# Sequence changes in a nanobody designed against a stress-response A/B barrel protein

Our target was a stress-response A/B barrel domain-containing protein from the DPANN group.

Target sequence: MYIHIALFKWKQNVTTAQIKKTLQSIKKLKTKIKGVTSIYCGKNVHKMAKGFTHGAVIIAENKSALTSYRKHVDHIQIAETVIATTKDGLGFDFEDSQI

Starting nanobody, numbered sequentially along the chain rather than by an antibody scheme: QVQLVESVGGLVQPGDSLRLSCAASGPGSSTYTMAWFRQVPGKEREFVSHISSLRNTKYADSVEGRFTISRDSAKRTVYLQMNTLAPEDTAAYYCAAAEPGKEFFSPNDPDDSWGQGTLVTVSS

Predicted complex (target, then binder):
């Protein structure tokens, strides 16, 4: 099981409506990509966020499914929007290991 | 993966300007997000700037206002215009490219394409 975490720090002029639209578009990808089992998006409710106000978690069966997610035409459009609307971001991928 | 070739860097004086270029070749290279990183020996490679295929840009705080990234899709080339250079800008500069859909660059991602680097020296 492979997990992709994205954290978003939005540009100052980005509206709540723009953020919601972007996160909703990410959630819709679950039904379009084989091997993506779950997508969760939300607002950070923790106060020690260092300006990262929102996050997304993508759960996939394997690394190949995350590659398919990233390369999907709809995801490419979302990524362009994220590049245009975020000041900063963090991507973090890991395999669920039995630590 | 695409092939990346940086221009020759240089030795300049404080306050000077220098323009770097990076030519990309390979299938689909015009659709890639292009980036510049830099590295001082003994330190981690640090982000400088990136530009998407739609020309959306980001800059590190340390270079914003002084450096400008641009691209020419027809020539498959990305440029870094470096103005008001200071000794702190002395580094090896690396061009990088990521396939469409990658919104965040990592200095250590083996799946991204990297140039061999070009040295920029700002004398003190």
């Amino acid at each position: 099981m492979y997990i992709h975490i994205a954290l978003f720090k939005w540009k100052q002029n980005v509206t709540t409506a723009q953020i919601k639209k972007t996160l909703q578009s990410i959630k819709k990808l679950k039904t379009k990509i084989k091997g993506v089992t779950s997508i969760y998006c939300g607002k950070n409710v923790h106060k020690m966020a260092k300006g990262f106000t929102h996050g997304a978690v993508i759960i996939a069966e394997n690394k190949s499914a995350l590659t398919s997610y990233r390369k999907h035409v709809d995801h490419i459009q979302i990524a362009e929007t994220v590049i245009a609307t975020t000041k900063d971001g963090l991507g973090f991928d890991f395999e669920d290991s039995q630590i | 993966q695409v092939q990346l070739v940086e221009s020759v860097g240089g030795l300049v004086q404080p306050g000077d300007s220098l323009r770097l270029s990076c030519a990309a070749s390979g299938p689909g290279s015009s659709t890639y997000t292009m980036a510049w990183f830099r590295q001082v020996p003994g330190k981690e490679r640090e982000f400088v700037s990136h530009i998407s295929s739609l020309r959306n840009t980001k800059y590190a705080d340390s270079v914003e206002g002084r450096f400008t990234i641009s691209r020419d899709s027809a020539k498959r080339t990305v440029y870094l215009q470096m103005n008001t250079l200071a000794p702190e800008d002395t580094a090896a500069y690396y061009c990088a490219a990521a396939e469409p859909g990658k919104e965040f660059f990592s200095p250590n991602d083996p799946d991204d394409s990297w140039g061999q680097g070009t040295l920029v020296t700002v004398s003190s």

The structures and effects you will meet here were predicted by a structural model, and none was verified by experiment.

## 1. S53H

We began in CDR2 of the nanobody with S53H, which left predicted affinity essentially unchanged. Ser53 had only grazed Glu80 on a target helix, and the larger histidine did no more than that. Elsewhere, the binder's Lys58 stopped resting against the target's Ile83, at no evident cost. The imidazole ring apparently found nothing useful to do, and the starting design remained our reference, the design to beat.

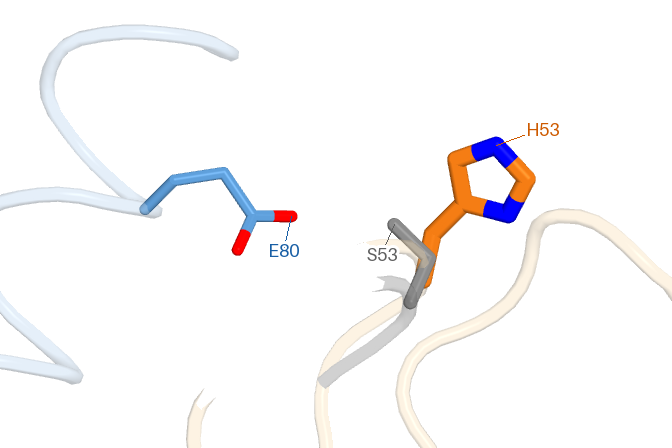
S53H beside target Glu80, with the old side chain in gray, the new one in orange and the target in blue. These views use one predicted model apiece and draw its polar contacts as dashes; the discussion ignores those that don't recur across predictions.

## 2. S52V and G101S

The next variant paired S52V in CDR2 with G101S in CDR3, and its predicted effect was strongly negative. In the reference, the binder's Ser52 made a hydrogen bond to the target's Glu80, while Gly101 lay lightly against the target's Arg70, His75, Ile76 and Ala79.

The variant could not be placed reliably on the target, so we had no new contacts to read. Valine lacks a hydroxyl for Glu80, and even a small side chain might have crowded the glycine's surroundings. Either substitution, or both, could have been responsible, and neither was kept.

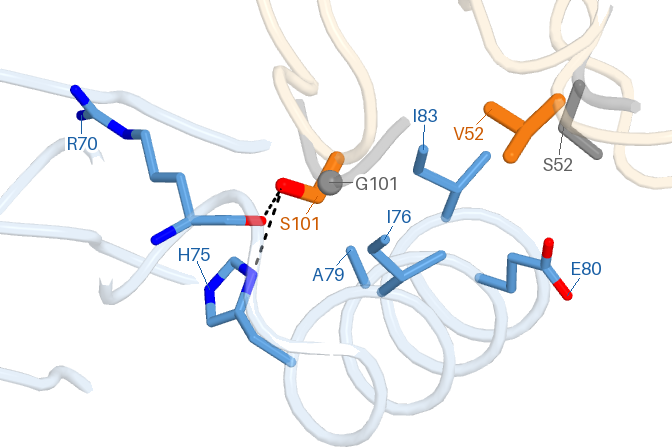
S52V and G101S with target Arg70, His75, Ile76, Ala79, Glu80 and Ile83.

## 3. T57Y and E99W

With T57Y and E99W together, predicted affinity was lower. The binder's Thr57, in CDR2, had hardly reached the target's Lys11, but Glu99, in CDR3, had formed a salt bridge with the target's Lys71. No dependable complex emerged for this variant. Tryptophan cannot supply the negative charge that complements a lysine, which offered one plausible explanation, although the bulky tyrosine may also have contributed. The reference stood.

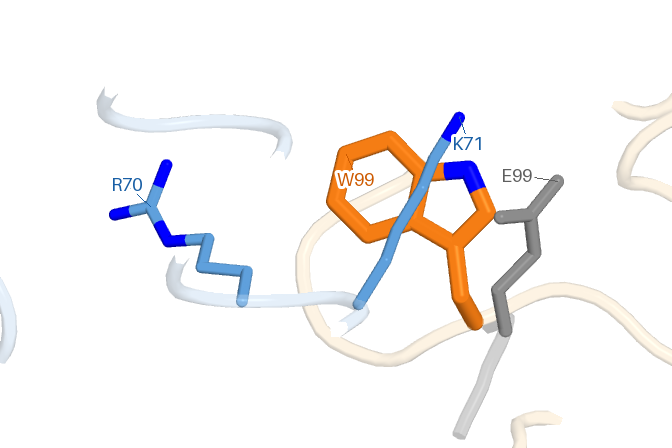
E99W with target Arg70 and Lys71.

## 4. P100Q

P100Q, in CDR3, made no appreciable difference to predicted binding. Pro100 had leaned on the target's Ile76, and glutamine did the same, presumably through its methylene groups. The contact between binder Lys58 and target Ile83 disappeared again. The proline ring therefore seemed dispensable here, but with nothing gained, Pro100 stayed.

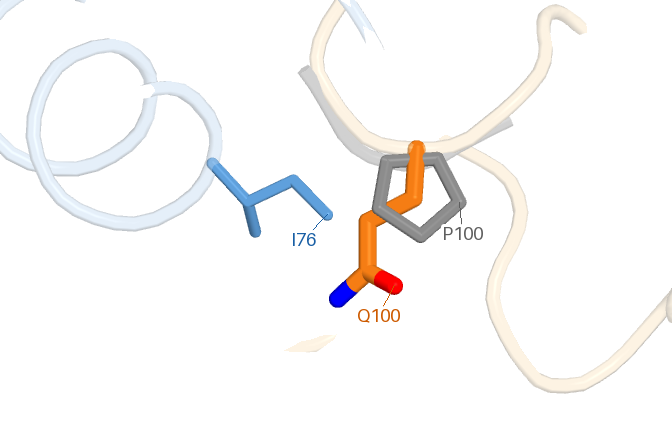
P100Q beside target Ile76.

## 5. K58R and G101D

Combining K58R in CDR2 with G101D in CDR3 was predicted to weaken binding. In the reference, the binder's Lys58 lay against the target's Ile83 and Thr86 and hydrogen-bonded to the latter. The variant's binding position was too uncertain to interpret.

Consider how different these substitutions were. Arginine preserved a long, positively charged side chain, whereas aspartate added bulk and charge where glycine had skimmed the target surface. That made G101D the likelier culprit, though this pair alone could not settle it. Both were set aside.

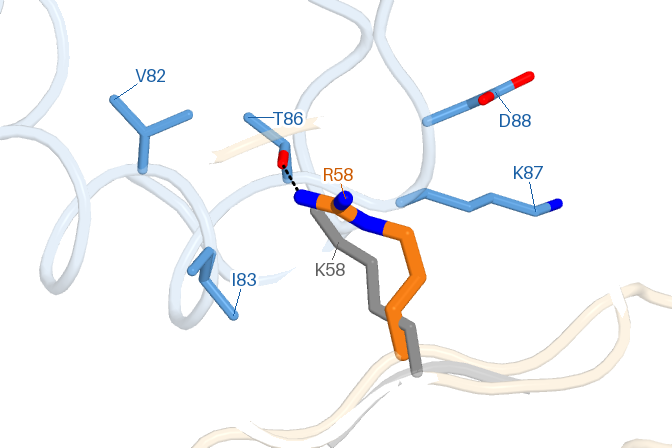
K58R with target Val82, Ile83, Thr86, Lys87 and Asp88.

## 6. G101Y

Then came G101Y alone, and the predicted effect was negative. Glycine's light contacts with the target's Arg70, His75, Ile76 and Ala79 gave way to a complex that could not be modelled with confidence. Glycine lets a loop approach a surface closely and adopt backbone angles that other residues resist, and tyrosine may have interfered with either ability. That reading also fitted the earlier variants carrying serine or aspartate here. Gly101 was retained.

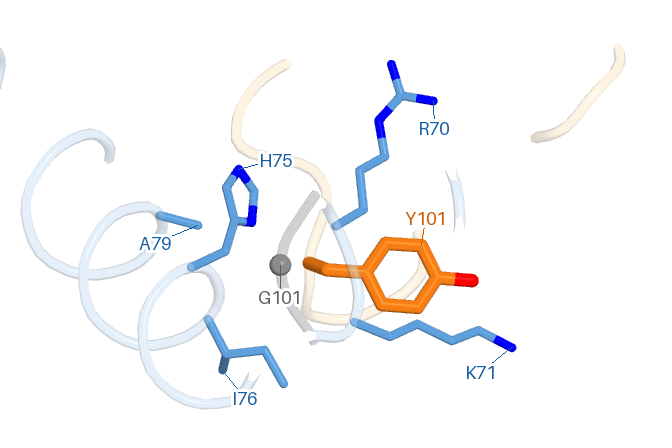
G101Y with target Arg70, Lys71, His75, Ile76 and Ala79.

## 7. N56I and F104R

Predicted affinity was lower for the variant carrying N56I and F104R. In CDR2, Asn56 had hydrogen-bonded to the target's Glu80 and rested on its Ile83 and Ala84. In CDR3, Phe104 had nestled against the target's Phe8, Val82, Gly89 and Leu90, a largely nonpolar patch where helix meets strands.

The variant had no trustworthy pose. One substitution removed a hydrogen-bonding amide and the other offered a charge to a hydrophobic surface, so both were plausible liabilities. Neither went forward.

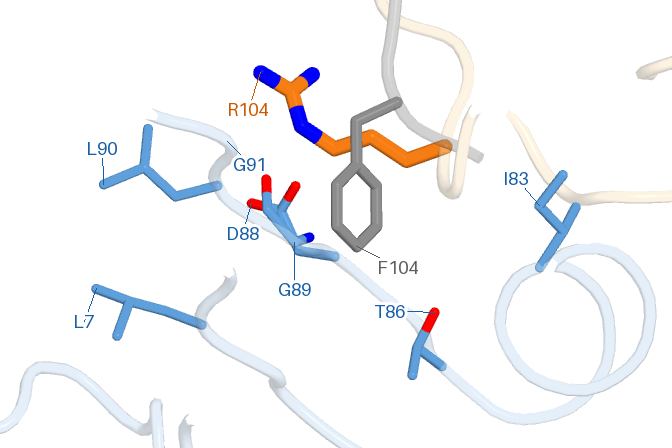
F104R with target Leu7, Ile83, Thr86, Asp88, Gly89, Leu90 and Gly91.

## 8. L54Y

Back in CDR2, L54Y was predicted to weaken binding. Leu54 had rested against the target's Glu80, and with tyrosine the nanobody no longer had a well-defined place on the target. A rigid aromatic ring may have fitted poorly beside this helix, but there were no new contacts to confirm that. The starting design was still the reference.

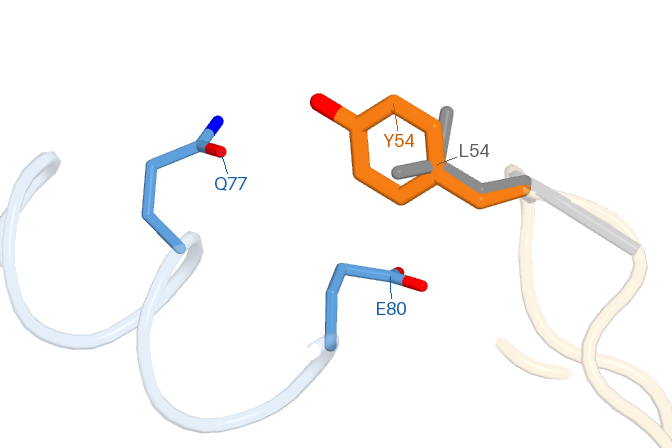
L54Y, laid onto the earlier design's pose, with target Gln77 and Glu80.

## 9. S53R and L54R

Two neighboring CDR2 substitutions, S53R and L54R, had a positive predicted effect. Arg53, like the serine before it, only brushed the target's Glu80. Arg54 preserved leucine's packing against Glu80 and added a hydrogen bond to the target's Gln77, while the binder's Lys58 lost its contact with target Ile83.

Why might arginine have suited a position where tyrosine did not? Its flexible stem can lie along a surface while its tip reaches a polar partner, and positive charge near Glu80 may have helped too. We could not divide the credit between the two arginines, and both entered the new reference.

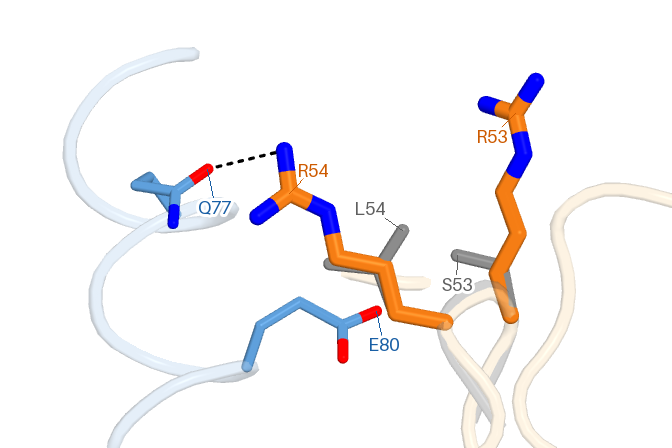
S53R and L54R with target Gln77 and Glu80.

## 10. E103T

For E103T, in CDR3, the predicted effect was neutral. Glu103 had lain against the target's Ala79 and Val82. Threonine kept both contacts and added the target's Ile83, but a hydrogen bond from the binder's Gly101 backbone to the target's His75 was lost. Gain and loss may have cancelled, and the position seemed to rely more on packing than on charge. The reference kept Glu103.

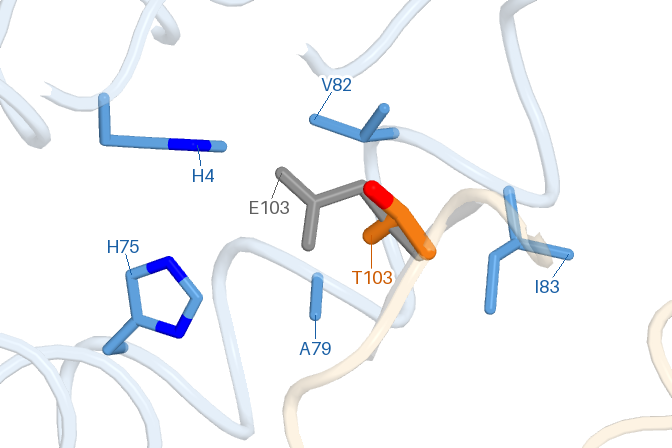
E103T with target His4, His75, Ala79, Val82 and Ile83.

## 11. K58R

K58R returned, this time alone, and predicted affinity was higher. In the current reference, Lys58 hydrogen-bonded to the target's Thr86 and lay alongside its Lys87. Arginine maintained both interactions and added a hydrogen bond to the Thr86 backbone.

A guanidinium group can donate hydrogen bonds in several directions, which probably suited this target loop. The result also strengthened the suspicion against G101D in variant 5, although the background had changed since then. Arg58 joined the reference.

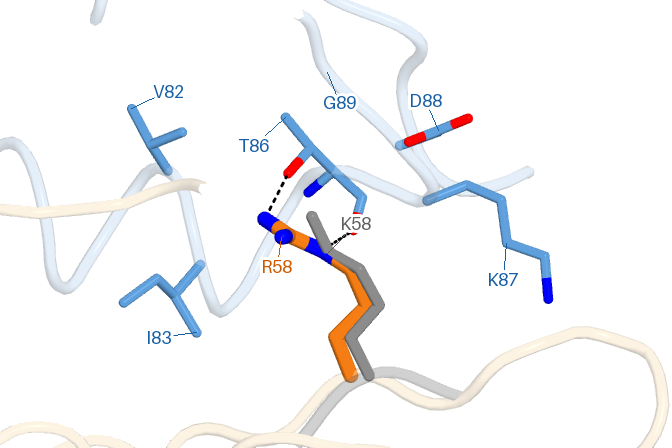
K58R with target Val82, Ile83, Thr86, Lys87, Asp88 and Gly89.

## 12. N56S and P100K

The pairing of N56S with P100K had a negative predicted effect. The binder's Asn56 had hydrogen-bonded to both the side chain and backbone of the target's Glu80, and had contacted Ile83 and Ala84 on the same helix. The shorter serine retained only Ala84. Nearby, the binder's Arg58 lost its hydrogen bonds to target Thr86.

Lys100, meanwhile, still met the target's Ile76 as proline had. The contacts thus pointed toward a loosening of CDR2, though a contribution from the lysine could not be excluded. Both substitutions were dropped.

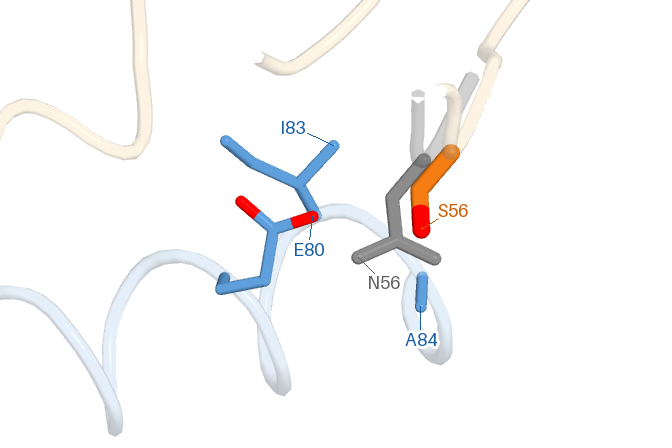
N56S with target Glu80, Ile83 and Ala84.

## 13. S52H and N56G

With S52H and N56G, predicted affinity stayed about level. Both CDR2 positions gave up their hydrogen bonds to the target's Glu80, and Gly56 made only glancing contact with the helix. His52, however, settled against the target's Ile76, Glu80 and Ile83. The binder's Arg53 also came to lie against Ile76 and Glu80, forming a salt bridge with the latter, as its neighbor Arg54 lost its packing there.

These gains may have compensated for the losses, suggesting more than one way to engage Glu80. The reference retained Ser52 and Asn56.

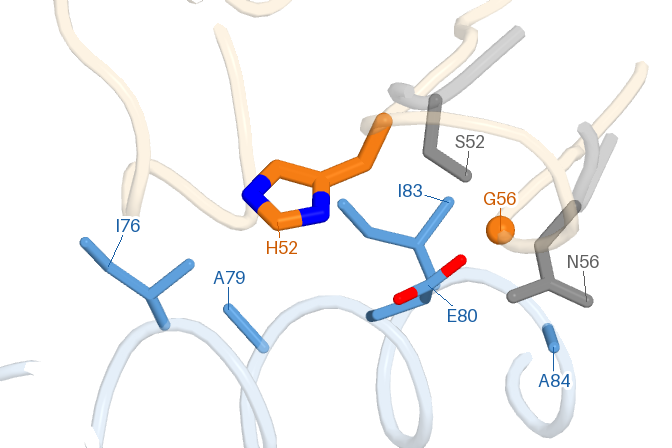
S52H and N56G with target Ile76, Ala79, Glu80, Ile83 and Ala84.

## 14. R55G

R55G, also in CDR2, was predicted to strengthen binding greatly. Yet neither arginine nor glycine at this position made any consistent contact with the target. The differences appeared nearby: the binder's Arg53 gained a backbone hydrogen bond to target Glu80, and its Asn56 ceased packing against target Ile83.

Those contacts hardly explained so large an effect. Glycine may have let the loop turn with less strain, or removing the third arginine in a row may have eased charge repulsion. This variant became the reference.

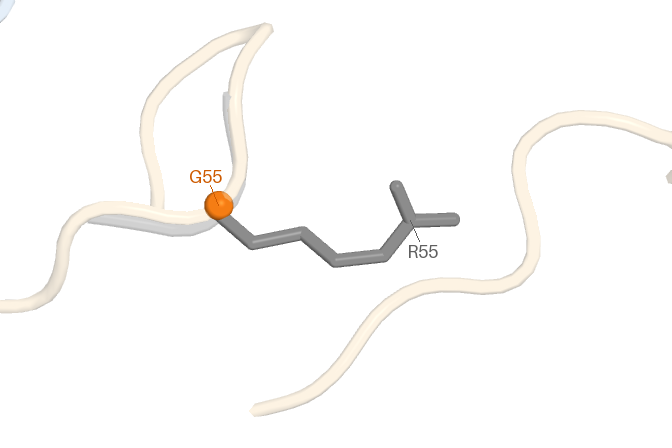
R55G, with no target residue close enough to be drawn.

## 15. K102I

After K102I in CDR3, predicted affinity was much lower. Lys102 had only grazed the target's Ile83, and isoleucine made similarly faint contact with Ile83 and Arg70. The binder's Phe104 gained packing against target Leu90, but the backbone hydrogen bond from binder Arg53 to target Glu80 disappeared.

The local contacts did not account for the size of the loss. A β-branched, hydrophobic residue might have reshaped CDR3 and shifted how the whole nanobody sat. Lys102 stayed.

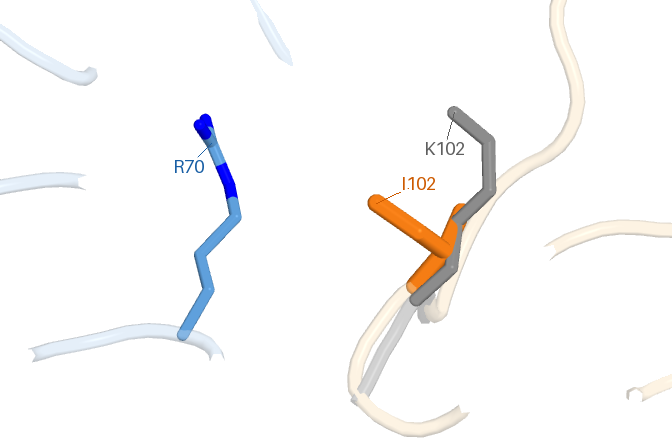
K102I beside target Arg70.

## 16. F104R

On its own, F104R had a strongly negative predicted effect. In the reference, the binder's Phe104 sat against the target's Phe8, Val82, Asp88 and Gly89; with arginine, no convincing complex was found. Unlike variant 7, this one isolated the substitution. The aromatic ring probably served as a hydrophobic anchor, in a site where a charged group would be costly to bury despite the nearby aspartate. Phe104 was kept.

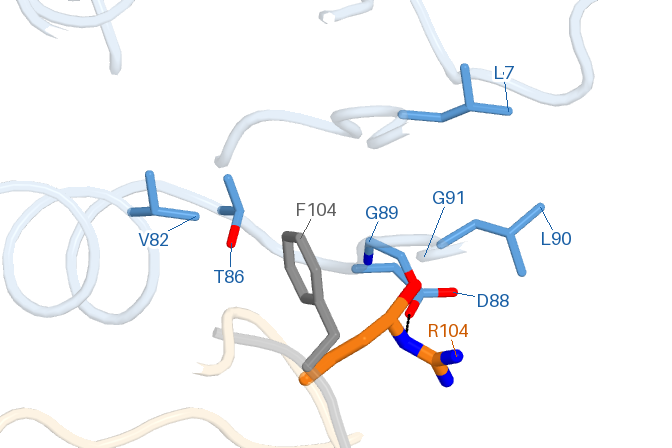
F104R with target Leu7, Val82, Thr86, Asp88, Gly89, Leu90 and Gly91.

## What the predictions favored

The best design was variant 14, carrying S53R, L54R, R55G and K58R. Its predicted affinity was much higher than that of the start, and its interface was modelled with confidence.

Final sequence: QVQLVESVGGLVQPGDSLRLSCAASGPGSSTYTMAWFRQVPGKEREFVSHISRRGNTRYADSVEGRFTISRDSAKRTVYLQMNTLAPEDTAAYYCAAAEPGKEFFSPNDPDDSWGQGTLVTVSS

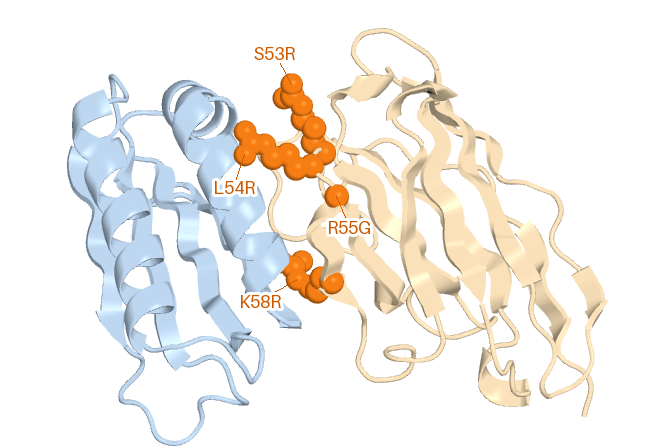
The final complex, with the target in pale blue, the binder in pale orange and side chains that differ from the start as orange spheres.

In CDR2, the predictions favored hydrogen-bond donors gathered around the target's Glu80. In the final design these were Ser52, Asn56 and the backbones of Arg53 and Arg54, with glycine preferred to arginine at position 55. Arginine outperformed lysine at position 58, where it engaged the target's Thr86. Around this core, binder His50 rested on target Ile83, the binder's Thr57 backbone hydrogen-bonded to target Lys11, and framework Asp61 formed a salt bridge with target Lys87.

In CDR3, they favored an aromatic ring at 104 against the target's Phe8 and Val82, glycine at 101 and lysine at 102. Glu99 supplied a negative charge for the target's Lys71, although it was never changed alone. Positions 100 and 103 were more forgiving, accepting glutamine and threonine, respectively, with their packing on the helix preserved.

The predictions argued against arginine at 104, isoleucine at 102, tyrosine at 54, added bulk at 101 and, less certainly, giving up hydrogen bonds to Glu80 without compensating contacts. They also favored care over loop residues that scarcely met the target, since positions 55 and 102 produced some of the largest predicted effects.